# Design review: a minibinder for an actinomycete acyl carrier protein

The target was an acyl carrier protein from Actinomycetes.

Target sequence: MRELTQQVAELVARNARAGTGDDGADLDTPLRDRGVDSLTVAGVIVDIERTFGVRFPAALITADTFTSVRSVAAAVEELTRREQDA

Starting binder: MSEEELRRRAKREALYRRYREARKAYQRILEDLRRQAEEGDEDAKEAYEFILKALKKGRREFLRELEEI

Predicted starting complex, target first:
């Protein structure tokens, strides 16, 4: 959780608009408040799939999943767990 | 060229770059979801609508931001 969550936070920051202050931002801060707007959400998805070697299933491509770093990290954790068990 | 003009030019170039990259990611995802939805996947149908809505909103925000530069 901690390492994966940190990686997700870094991916979100990489896709965020420049100049967004995220020191002290927590896992529950809405992604749009971290500088991830409608334009950048797909970049986050692609970066996650590339970084973790997974593919987001359609069922997880929802607004709930992309609410915060916490929700994204939970989805990625589930996907990587499924890859290890396969 | 003034420092202000150089800064404005760099902001426009960065915005276009982000838009082009985002559009590529969106198009790939939409294509995959569209195929799955055509096969009857209800989750893919809902995901397609979510992604398409996000892309349309993002394009409008990009154009608005570009005008403000």

All structures and binding effects described here were predicted by computation, and none was measured in a laboratory.

## The surface around target S38, L39 and A42

Round 1 changed Y to L at position 26 and I to M at position 29, in the binder's first helix. The pair was predicted to be neutral and was not kept. M29 preserved the packing on target A42 and I45. L26 still touched target A42, but gave up tyrosine's contact with target L39 and its hydrogen bond to the target S38 backbone.

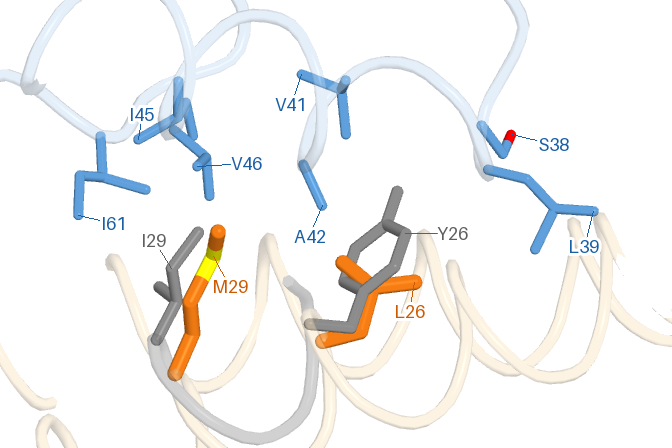
Y to L at position 26 and I to M at position 29 near target S38, L39, A42 and I45, with old side chains gray, new ones orange and target residues blue. Here and below, any dashes link polar atoms that lie close in one sampled model; the description keeps to bonds found in a majority of the models.

Round 2 changed L to I at position 33 and E to I at position 61. The modelled interface improved greatly, making this the best design so far. In the binder's second helix, E61 had sat near the like charge of target D37, whereas isoleucine packed on target D37 and L39, plausibly replacing repulsion with nonpolar contact. I33 kept target I61 but lost target A58, whose backbone gained a hydrogen bond from binder Q36. The two edits share the credit.

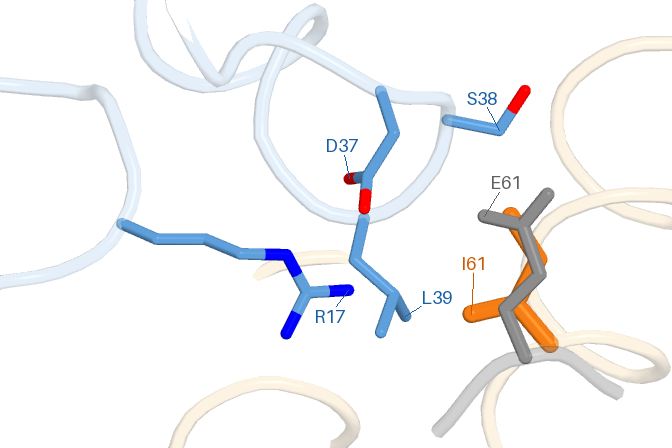
E to I at position 61, with target R17, D37, S38 and L39.

Round 3, Y to M at position 26 with A to E at position 47, was predicted to be severely damaging. The binder could not be placed reliably, so only the old contacts offer clues. Y26 had hydrogen-bonded to target S38 and lain against V41 and A42. Binder A47 had nestled against target A58 and I61, a nonpolar spot probably ill suited to a charge.

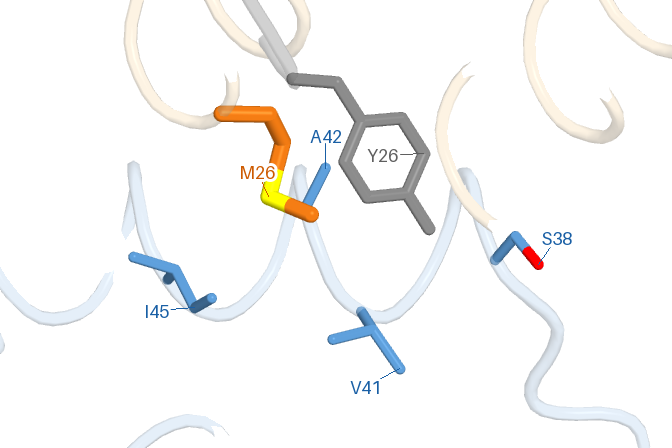
Y to M at position 26, with target S38, V41, A42 and I45.

Round 4 combined I to Q at position 29 with D to Y at position 43 and was far inferior by the score. Q29 kept target I45 but lost A42, while Y43 touched target A58 and A59 as aspartate had. A polar amide on a nonpolar patch may have been the cost, though this pair alone could not show it.

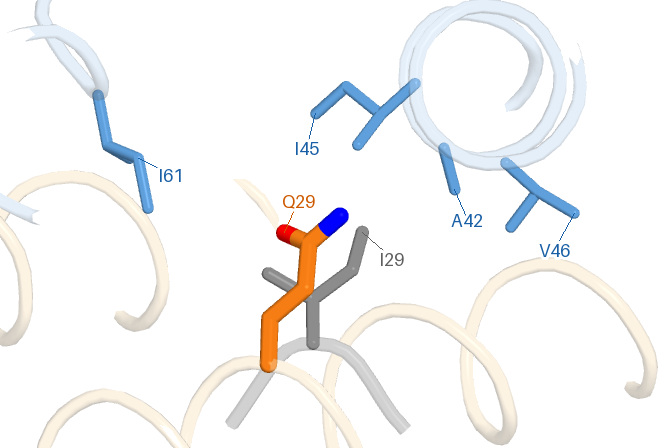
I to Q at position 29, with target A42, I45, V46 and I61.

In round 5, Y to L at position 26 and F to L at position 62 were predicted to diminish binding sharply. L26 retained only target A42, and L62 lost phenylalanine's faint touch on target L39. Since L26 had been tolerated in round 1, either the accompanying edit mattered or tyrosine counted for more after round 2.

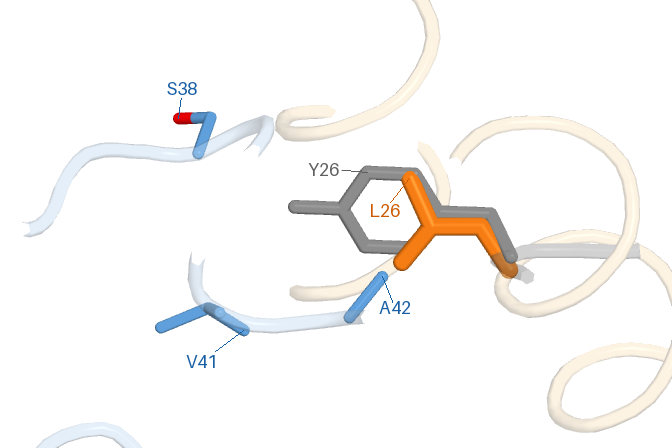
Y to L at position 26, with target S38, V41 and A42.

Round 6 changed D to L at position 41, in the binder's loop, and E to W at position 65. The modelled interface deteriorated. L41 lost a marginal contact with target A58. W65 spread over target R17, D37 and L39 but gave up glutamate's salt bridge to R17, suggesting that extra packing may not repay a lost charge pair.

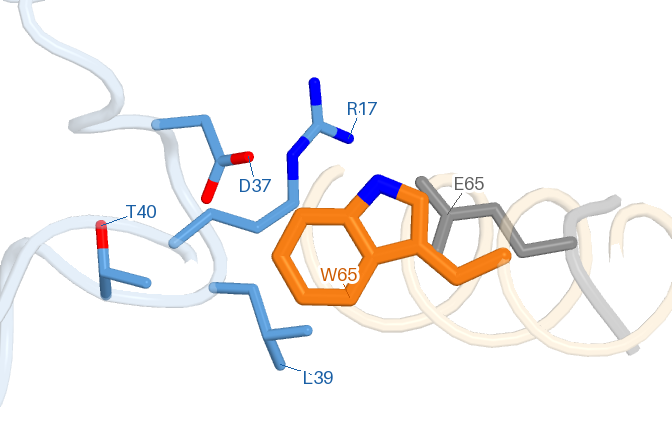
E to W at position 65, with target R17, D37, L39 and T40.

Round 7, E to A at position 49 and K to R at position 57, was predicted to be deleterious. Binder position 49 had no stable target contact in either form. K57 had rested on target S38, which arginine only grazed, and binder D32 lost its salt bridge to target R55. Keeping the positive charge evidently did not preserve lysine's fit.

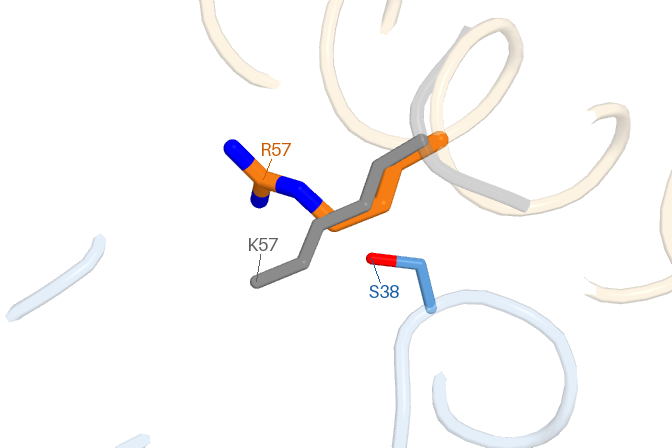
K to R at position 57, with target S38.

Round 8 changed A to Y at position 22 and D to V at position 43, and the result was markedly inferior by the score. Y22 extended from target L39 to T40 and G43, while V43 kept target A59 but lost A58. Binder R18, I33 and Q36 also lost contacts, so the bulky ring may have shifted the first helix.

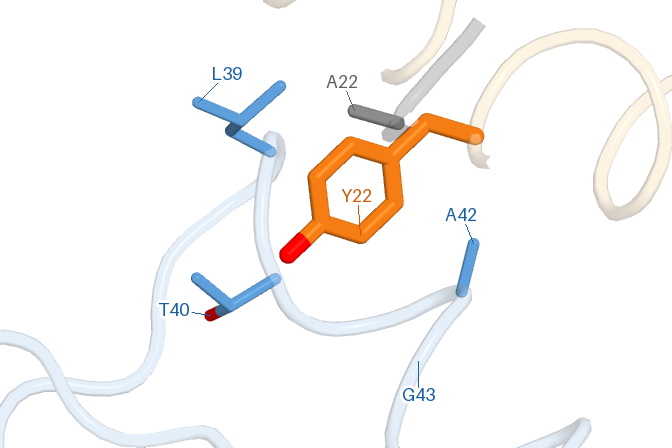
A to Y at position 22, with target L39, T40, A42 and G43.

In round 9, Y to L at position 26 came with D to G at position 32, and the modelled interface deteriorated badly. L26 again lost target S38 and V41. G32 escaped the like charge of target E49 but surrendered the salt bridge to target R55, and binder Q36 lost its backbone hydrogen bond. Glycine may also have loosened the helix.

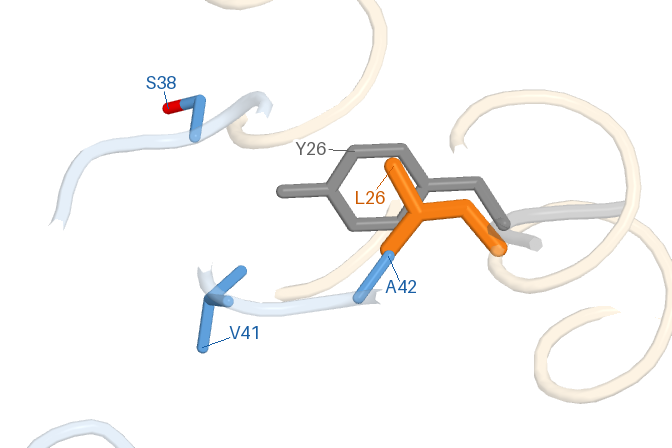
Y to L at position 26, with target S38, V41 and A42.

Round 10 paired L to E at position 15 with Y to K at position 26, which was predicted to be highly damaging. No dependable binding arrangement emerged. L15 had only brushed target L39, whereas Y26 had lain on target S38, V41 and A42. Both edits put charges beside largely nonpolar surface, a possible cause.

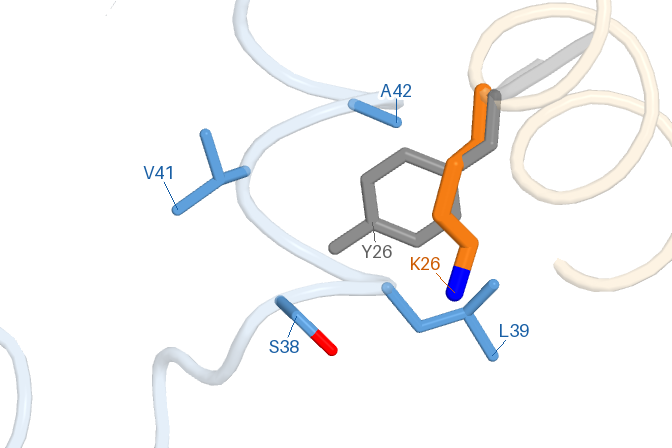
Y to K at position 26, with target S38, L39, V41 and A42.

Round 11 changed E to R at position 46 and G to A at position 58. The pair was predicted to boost binding and was carried forward as the best design so far. Binder position 46 made no lasting target contact before or after. Binder A58 packed on target S38 and L39, which glycine had scarcely reached. Its methyl group plausibly filled a gap and steadied the helix, though R46 could have contributed indirectly.

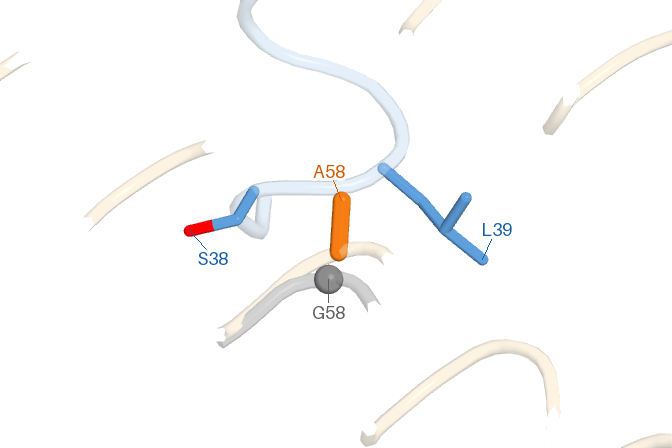
G to A at position 58, with target S38 and L39.

## The target loop from R55 to A63 and its neighbors

Round 12, D to N at position 32 and A to L at position 47, was predicted to be strongly deleterious. N32 lost what had become a slight contact with target R55. L47 kept target A58 but traded I61 for A59, while binder D43 lost both target alanines. Leucine may have been too large for alanine's niche.

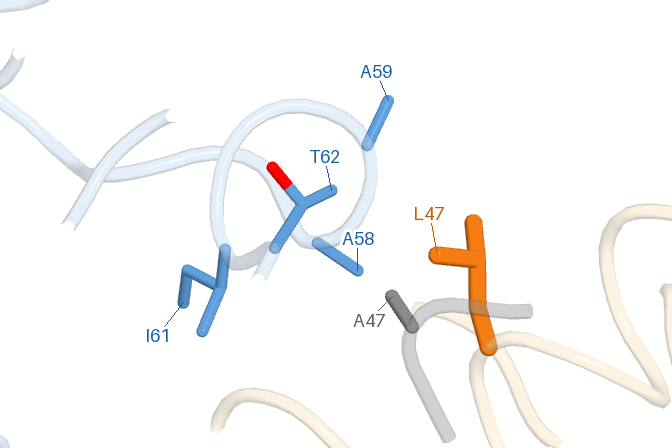
A to L at position 47, with target A58, A59, I61 and T62.

With A to G at position 22 and R to K at position 28, round 13 was much inferior by the score. G22 only skimmed target L39, on which alanine had packed. K28 lost arginine's salt bridge to target E49 and its packing on R55. Taken with round 8, this hinted that position 22 suits a small side chain, though neither edit there was tested alone.

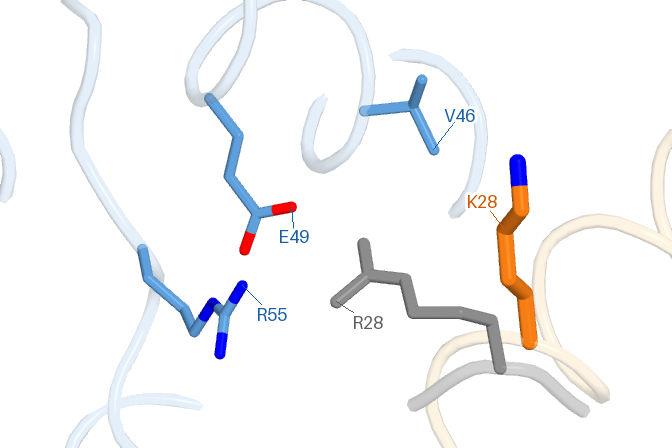
R to K at position 28, with target V46, E49 and R55.

Round 14 changed Y to F at position 19 and F to V at position 50. These were predicted to be tolerated, with no real gain, and were not adopted. F19 packed on target L39 as tyrosine had, so the hydroxyl seemed dispensable. F50 had covered target I61, T62, A63 and F66, while valine hardly reached I61. The contacts did not explain why that loss cost so little.

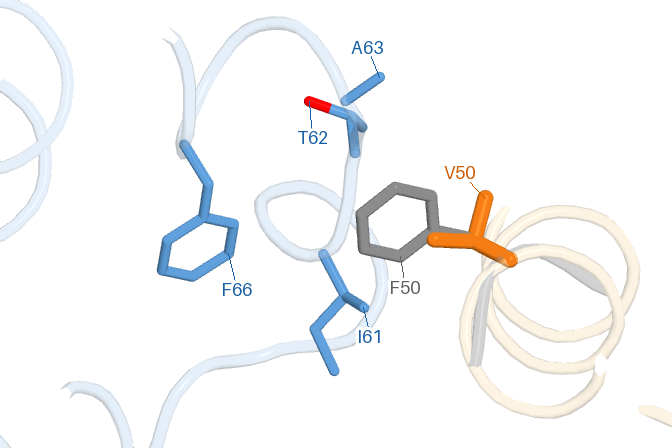
F to V at position 50, with target I61, T62, A63 and F66.

## Target V46 and the A58–A59 edge

Round 15, A to P at position 25 and A to G at position 58, was predicted to diminish binding substantially. P25 packed more closely on target A42 and V46, but proline lacks the backbone hydrogen that a helix needs. G58 undid the packing on target S38 and L39 gained in round 11. Either edit could have been responsible.

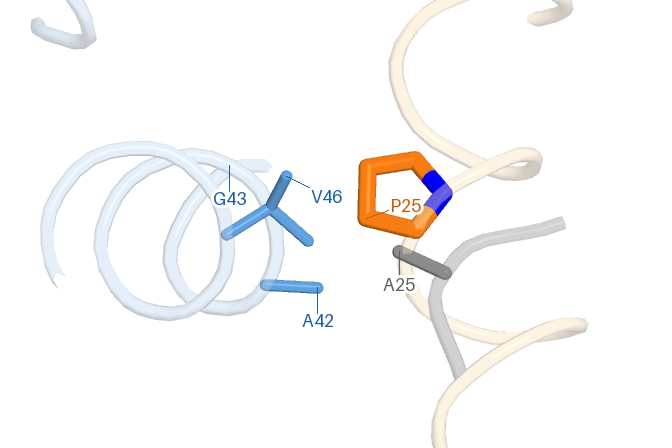
A to P at position 25, with target A42, G43 and V46.

Round 16 changed R to P at position 28 and D to P at position 43, and the modelled interface deteriorated. P28 lost arginine's contacts with target E49 and R55, and P43 held target A59 but not A58. Both prolines sat in helical segments, which they may have strained.

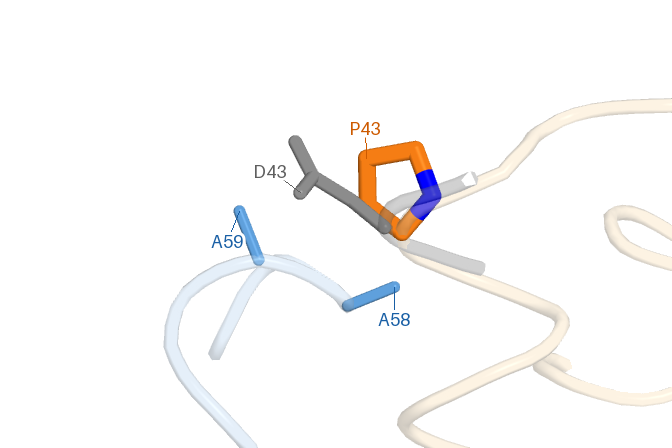
D to P at position 43, with target A58 and A59.

Round 17 changed A to D at position 25 and D to Y at position 43. The pair was predicted to be advantageous and was kept. D25 packed on target A42 and V46, which alanine had barely met, and binder I29 regained target A42, although R28 lost its salt bridge to target E49. Y43 kept target A58 and A59, perhaps covering them better with its ring. The contacts did not clearly explain the gain, but its presence here made Q29 the likelier culprit in round 4.

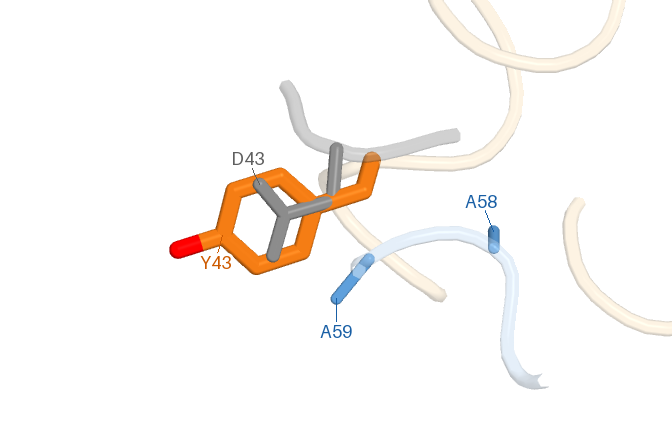
D to Y at position 43, with target A58 and A59.

## What this target wants

The round 17 design was the best overall, combining the edits of rounds 2, 11 and 17. It was far superior to the start by the score, with a confidently modelled interface.

Final binder: MSEEELRRRAKREALYRRYREARKDYQRILEDIRRQAEEGDEYAKRAYEFILKALKKARRIFLRELEEI

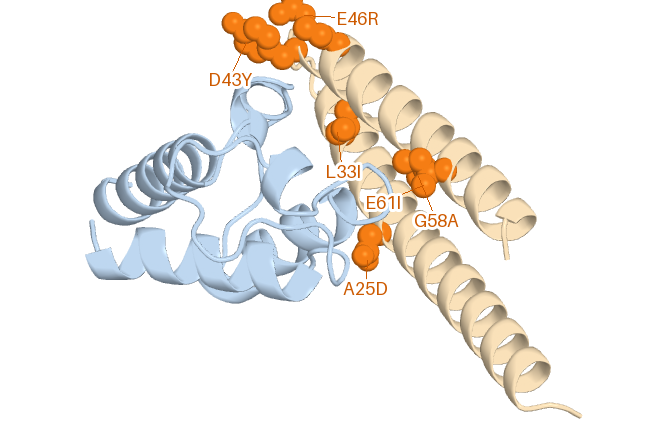
The final complex, with the target pale blue, the binder pale orange and side chains that differ from the start as orange spheres.

Edits came in pairs, so preferences at single positions are inferences. Around target D37 to A42, the predictions favor close, mostly nonpolar packing from the binder: alanine at 22 and 58, an aromatic ring at 19, isoleucine instead of an acid at 61, and tyrosine at 26 to reach the target S38 backbone. Against target A42, I45 and V46, they favor a hydrophobic side chain at 29 and accept aspartate at 25.

Along the target's P57 to I61 stretch, they favor binder I33, a small A47, and Q36 for backbone hydrogen bonding, with tyrosine accepted at 43. The ring at 50 appeared less essential. At the margins, they favor keeping binder E65 by target R17, D32 by target R55 and K57 on target S38.

The predictions argue against charge at binder positions 26 and 47, bulk at 22 and 47, glutamine at 29, and new glycines or prolines in the contacting helices.